# Mutating a minibinder against a lactoylglutathione lyase family enzyme

The target is a catechol 2,3-dioxygenase-like lactoylglutathione lyase family enzyme from Amnibacterium, or possibly one domain of it.

Target sequence: MAVLSVAQPVEDQDRAIEFYRDVLGFEVVRDAALSGGARWVEVAPPGSPVSVALVDRNGPVPLGVRVGVPHIDLLHETLQRDEIDVDDAVIRTPSAPAMFTVRDPDGNTVVLVEVPGD

Starting binder: SREESYAIMLYLVALELGYSDEEIFEGLAAAADEMSPLQRKYAIFILEIIANNEKGSSEELRRRARELAERLR

All structures and binding effects described here come from computational prediction, not from laboratory measurement.

## Round 1

Q: What does V13N, in the binder's first helix, do to the starting design?

A: Predicted affinity is far lower. Val13 rests against the target's Pro97 and Val113, whereas the variant cannot be placed reliably. Burying an amide without a well-positioned hydrogen-bond partner may be the cost. The starting design remains the parent.

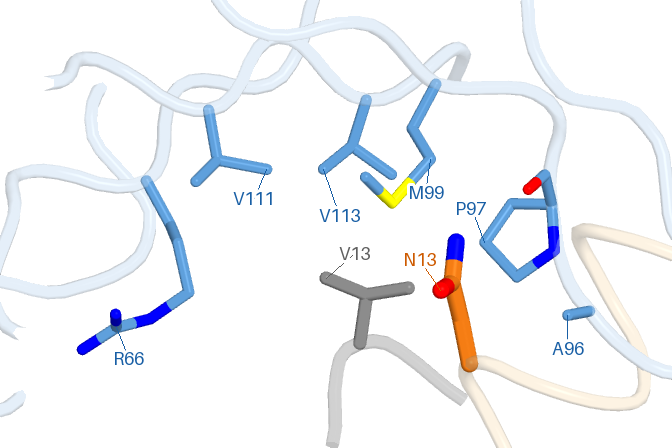
V13N overlaid on the parent's pose, with the old side chain gray, the new one orange, and target residues including Arg66, Pro97 and Val113 blue. Throughout, dashed lines are the polar contacts of just the one model drawn; the text goes by what most predictions agree on, which may be fewer bonds.

## Round 2

Q: How does the neighboring mutation L12R fare?

A: It is computed to be strongly unfavorable and is dropped. Leu12 lies against the target's Trp40, and with arginine no dependable binding mode emerges. A long, charged side chain probably suits this hydrophobic contact poorly.

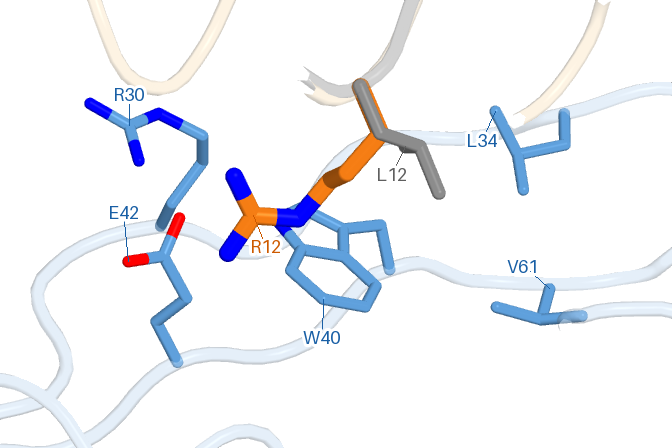
L12R overlaid on the parent's pose, near target Arg30, Leu34 and Trp40.

## Round 3

Q: What happens when V13W puts an aromatic side chain into helix 1?

A: Predicted affinity is lower, so valine stays. Its packing with target Pro97 and Val113 gives way to an uncertain arrangement, suggesting that tryptophan is too bulky for the space.

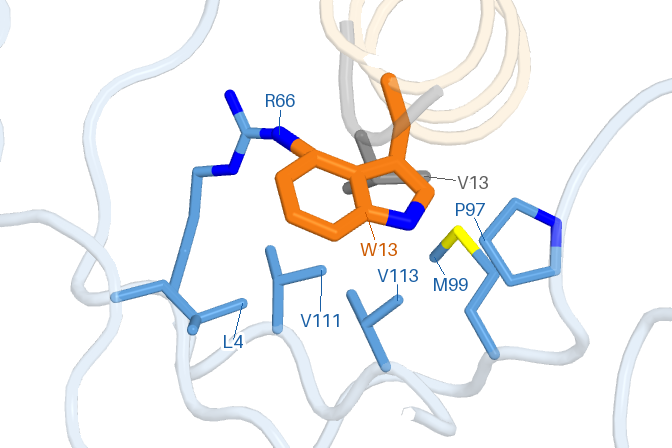
V13W among target Arg66, Pro97, Met99 and Val113.

## Round 4

Q: What is the effect of Y6Q, early in helix 1?

A: The mutation is computed to be unfavorable and is discarded. Tyr6 hydrogen-bonds to target Asp87 and packs against both Asp87 and Ile91, while the variant has no well-defined placement. Glutamine can form hydrogen bonds too, but may lack the ring's reach and packing surface.

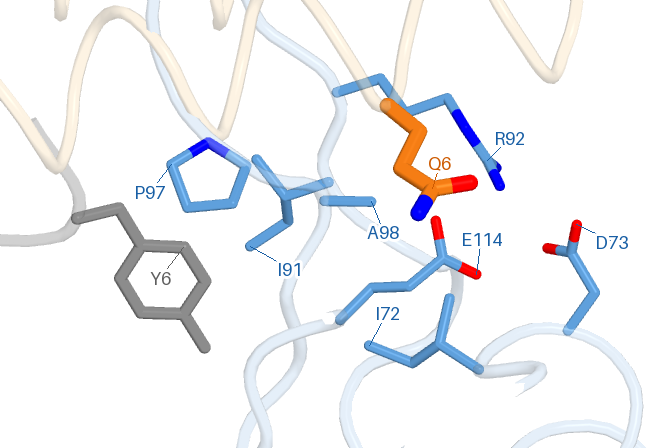
Y6Q overlaid on the parent's pose, with target residues including Ile91 and Arg92.

## Round 5

Q: Does S5M, also in helix 1, change predicted affinity?

A: Hardly at all, and the parent stands. Ser5 has no consistent target contact, whereas methionine reaches target Pro62. Binder Leu10 also gains target Thr93, but binder Gln39 loses its hydrogen bond to the backbone of target Arg92. These changes may offset each other.

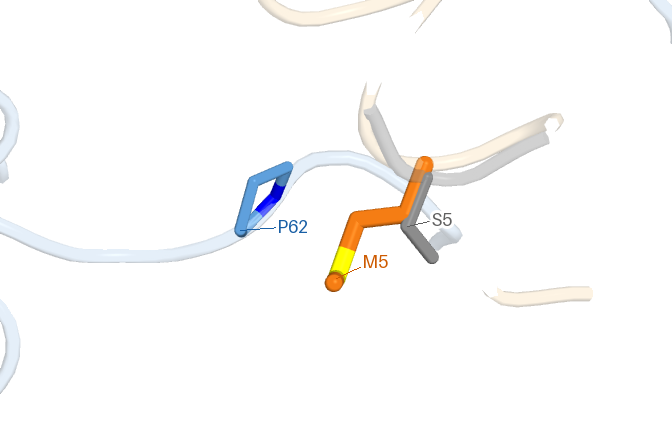
S5M beside target Pro62.

## Round 6

Q: What follows from L12I, which swaps a helix 1 leucine for its isomer?

A: Predicted affinity is higher, and this variant becomes the parent. Ile12 keeps the contact with target Trp40 and adds target Val61. Size and hydrophobicity are essentially unchanged, so the benefit probably comes from shape: branching closer to the backbone seems to fit this patch better.

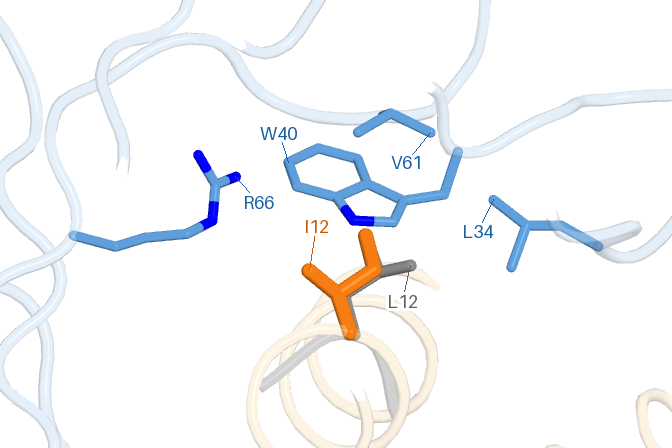
L12I with target Leu34, Trp40, Val61 and Arg66.

## Round 7

Q: How does the Ile12 parent respond to E4R, a charge reversal near the start of helix 1?

A: The reversal is computed to be unfavorable, so Glu4 is kept. Glutamate hydrogen-bonds to target Ser35, which arginine only grazes. New packing elsewhere, including binder Leu10 and Tyr42 against target Thr93, apparently does not make up for losing that bond.

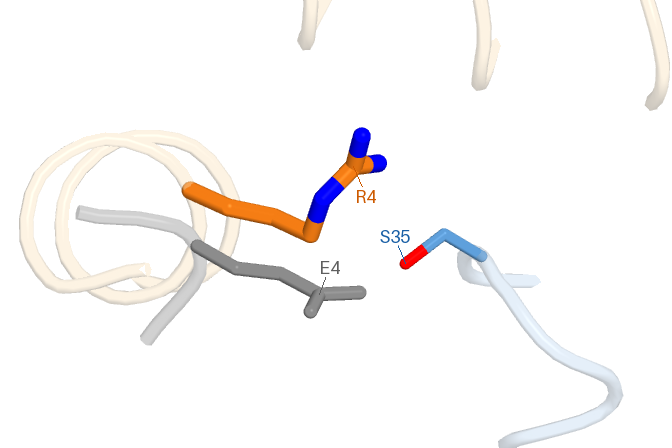
E4R beside target Ser35.

## Round 8

Q: What does S5H contribute on helix 1?

A: It is computed to be roughly neutral and is not adopted. Like methionine, histidine reaches target Pro62 where serine has no stable partner. Packing increases elsewhere, but binder Gln39 again loses its bond to target Arg92. An added contact need not raise predicted affinity.

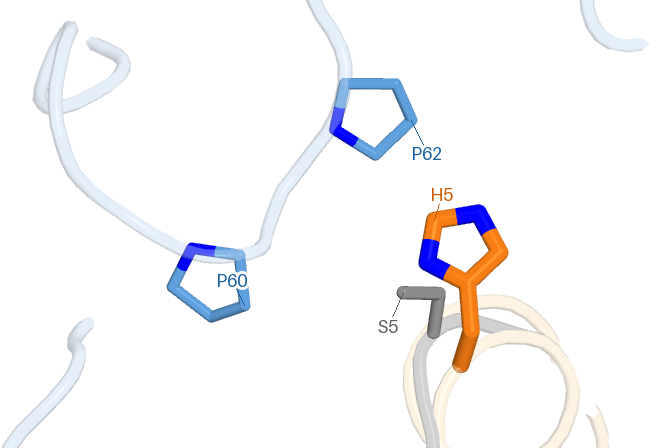
S5H with target Pro60 and Pro62.

## Round 9

Q: What comes of Y6K, which adds a positive charge to helix 1?

A: Predicted affinity is lower, and tyrosine stays. Lysine forms a salt bridge with target Asp87, but loses tyrosine's packing against target Ile91 and Met99 and sits near the target's positive Arg103. The binder also docks differently. Together with Y6Q, this suggests that a polar group alone cannot replace the ring.

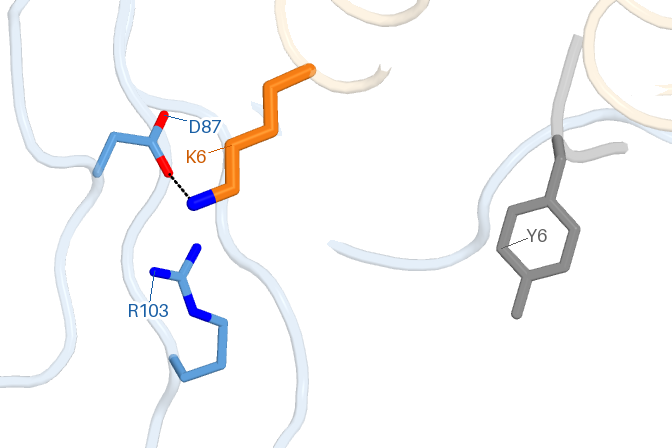
Y6K near target Asp87 and Arg103, with the parent overlaid on the new pose.

## Round 10

Q: How does V13I, a small enlargement in helix 1, compare with the parent?

A: It is computed to be unfavorable and is set aside. Isoleucine retains valine's contacts with target Pro97 and Val113 and adds Met99, so the contacts do not explain the decline. Crowding is possible and would also fit V13W.

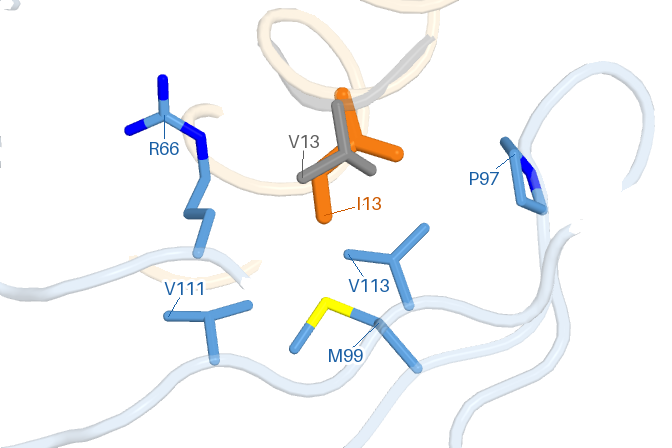
V13I among target Pro97, Met99 and Val113.

## Round 11

Q: What does V13N do in helix 1 now that its neighbor is Ile12?

A: Predicted affinity is higher, and Asn13 joins Ile12 in the parent. Asparagine preserves valine's packing with target Pro97 and Val113 while adding a hydrogen bond to target Arg66. Binder Tyr6 also gains a hydrogen bond to target Thr101.

The same mutation is computed to be strongly unfavorable in round 1, and only L12I separates the two backgrounds. Perhaps Ile12 seats the helix so that the amide can meet Arg66, repaying the cost of its burial.

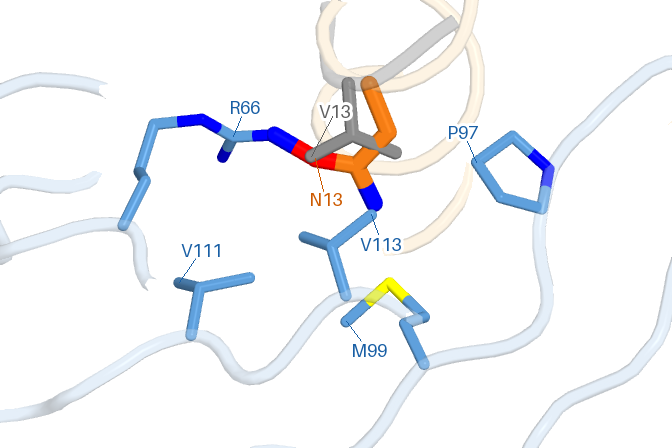
V13N with target Arg66, Pro97 and Val113.

## Round 12

Q: What is the result of L17F, farther along helix 1?

A: Predicted affinity is about the same, so leucine remains. Both side chains touch target Pro97 and Val115, and the ring finds no new partner. Elsewhere, packing gains accompany lost hydrogen bonds to target Arg30 and Ser5.

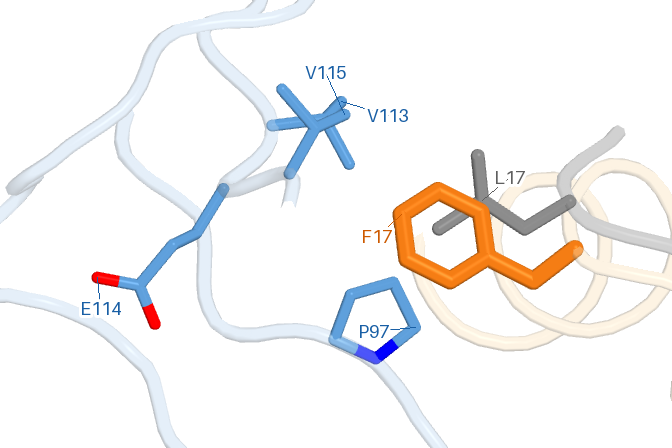
L17F near target Pro97 and Val115.

## Round 13

Q: How does L28Y, in the binder's second helix, turn out?

A: The computed effect is roughly neutral, leaving the parent unchanged. Leu28 contacts target Pro94 and Ser95, with a backbone hydrogen bond to the latter, while tyrosine keeps only Pro94. New packing elsewhere, on target Ala96 and Thr93, may compensate.

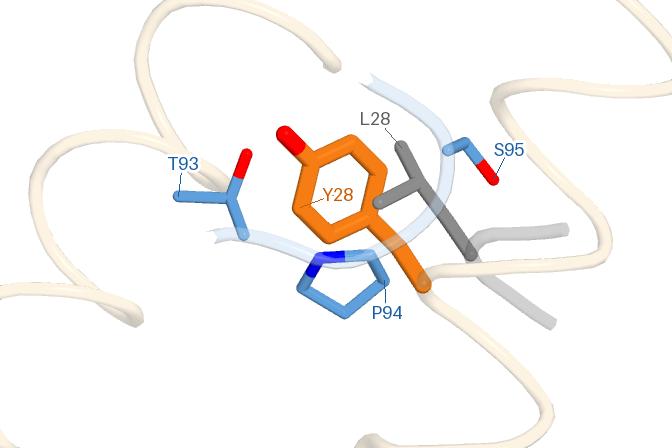
L28Y beside target Thr93, Pro94 and Ser95.

## Round 14

Q: What happens when M9Q makes a helix 1 position more polar?

A: The mutation is computed to be favorable and is carried forward. Met9 contacts target Pro62, Met99, Thr101 and Val111, of which glutamine keeps only Pro62 and Met99. Binder Leu10 gains target Arg92 and Thr93, and binder Ile12 gains target Leu34, although binder Tyr6 and Asn13 lose some contacts. The helix may settle better overall, but glutamine's own contacts do not account for the gain.

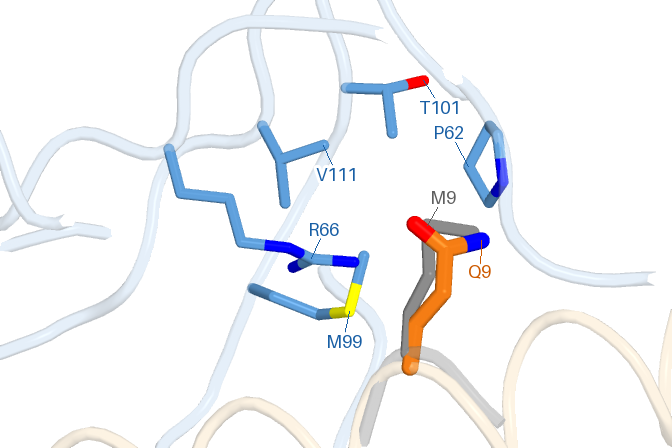
M9Q among target Pro62, Met99, Thr101 and Val111.

## Round 15

Q: With Gln9 in the parent, what does L28F do in helix 2?

A: It leaves predicted affinity essentially level and is not kept. Phenylalanine retains leucine's packing with target Pro94 and Ser95, adding Thr93 and a backbone hydrogen bond to Ser95. Binder Glu23 loses its own bond to that serine, so interactions appear to be mostly redistributed.

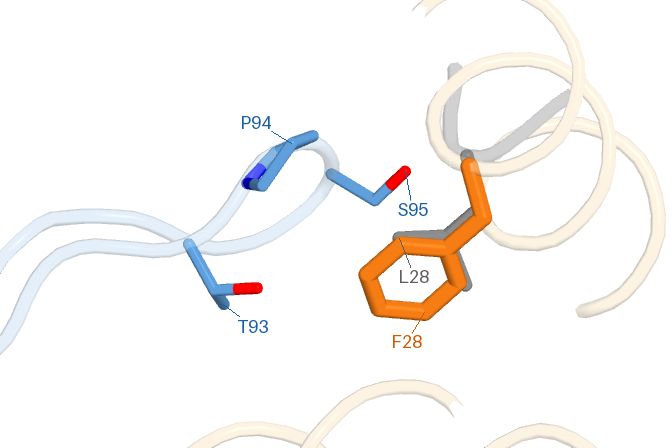
L28F beside target Thr93, Pro94 and Ser95.

## Round 16

Q: What about L28W at the same helix 2 position?

A: Tryptophan is computed to be unfavorable, and Leu28 stays. It makes the same contacts as phenylalanine with the target's Thr93 to Ser95 loop, so these do not explain the difference. Its greater bulk may shift the binder, consistent with binder Ile12 losing target Leu34.

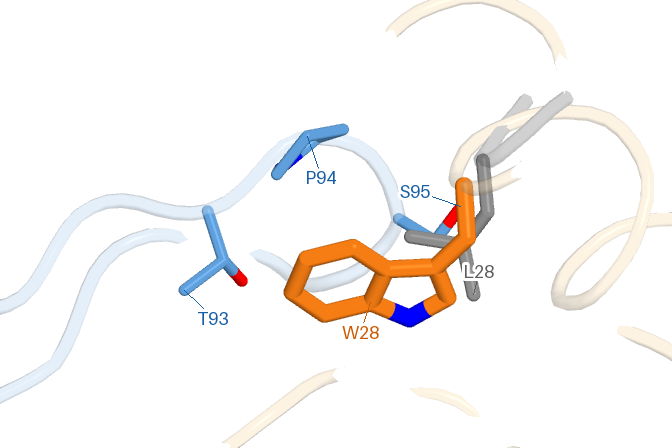
L28W beside target Thr93, Pro94 and Ser95.

## The final design and what the target wants

The best design carries M9Q, L12I and V13N. Its predicted affinity is far higher than the starting binder's, and its interface is modelled with confidence.

Final sequence: SREESYAIQLYINALELGYSDEEIFEGLAAAADEMSPLQRKYAIFILEIIANNEKGSSEELRRRARELAERLR

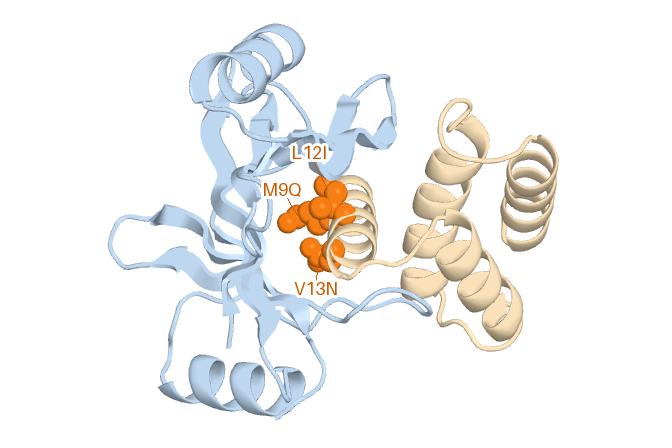
The final complex, with the target pale blue, the binder pale orange, and the side chains changed by M9Q, L12I and V13N as orange spheres.

The predictions favor a binder whose first helix carries most of the interface. For hydrophobic packing, they prefer isoleucine at position 12, against target Leu34, Trp40 and Val61. Tyrosine suits position 6, combining a ring against target Ile91 with a hydrogen bond to Asp87. Binder Leu10, never varied, lies against target Ile91, Ala96 and Met99, and Leu17 covers target Pro97 and Val115.

The favored polar residues are Glu4 facing target Ser35, Gln9 beside target Pro62 and Met99, and Asn13 bonded to target Arg66. Asn13 is computed to help alongside Ile12 and to hurt alongside Leu12, so those positions should be chosen together.

Helices 2 and 3 hold the target loop around Pro94, where leucine at binder position 28 suffices and phenylalanine or tyrosine brings no predicted gain. The larger residues tried at binder positions 5 and 17 are likewise neutral. The predictions disfavor arginine at binder positions 4 and 12, glutamine or lysine at 6, isoleucine or tryptophan at 13, and tryptophan at 28.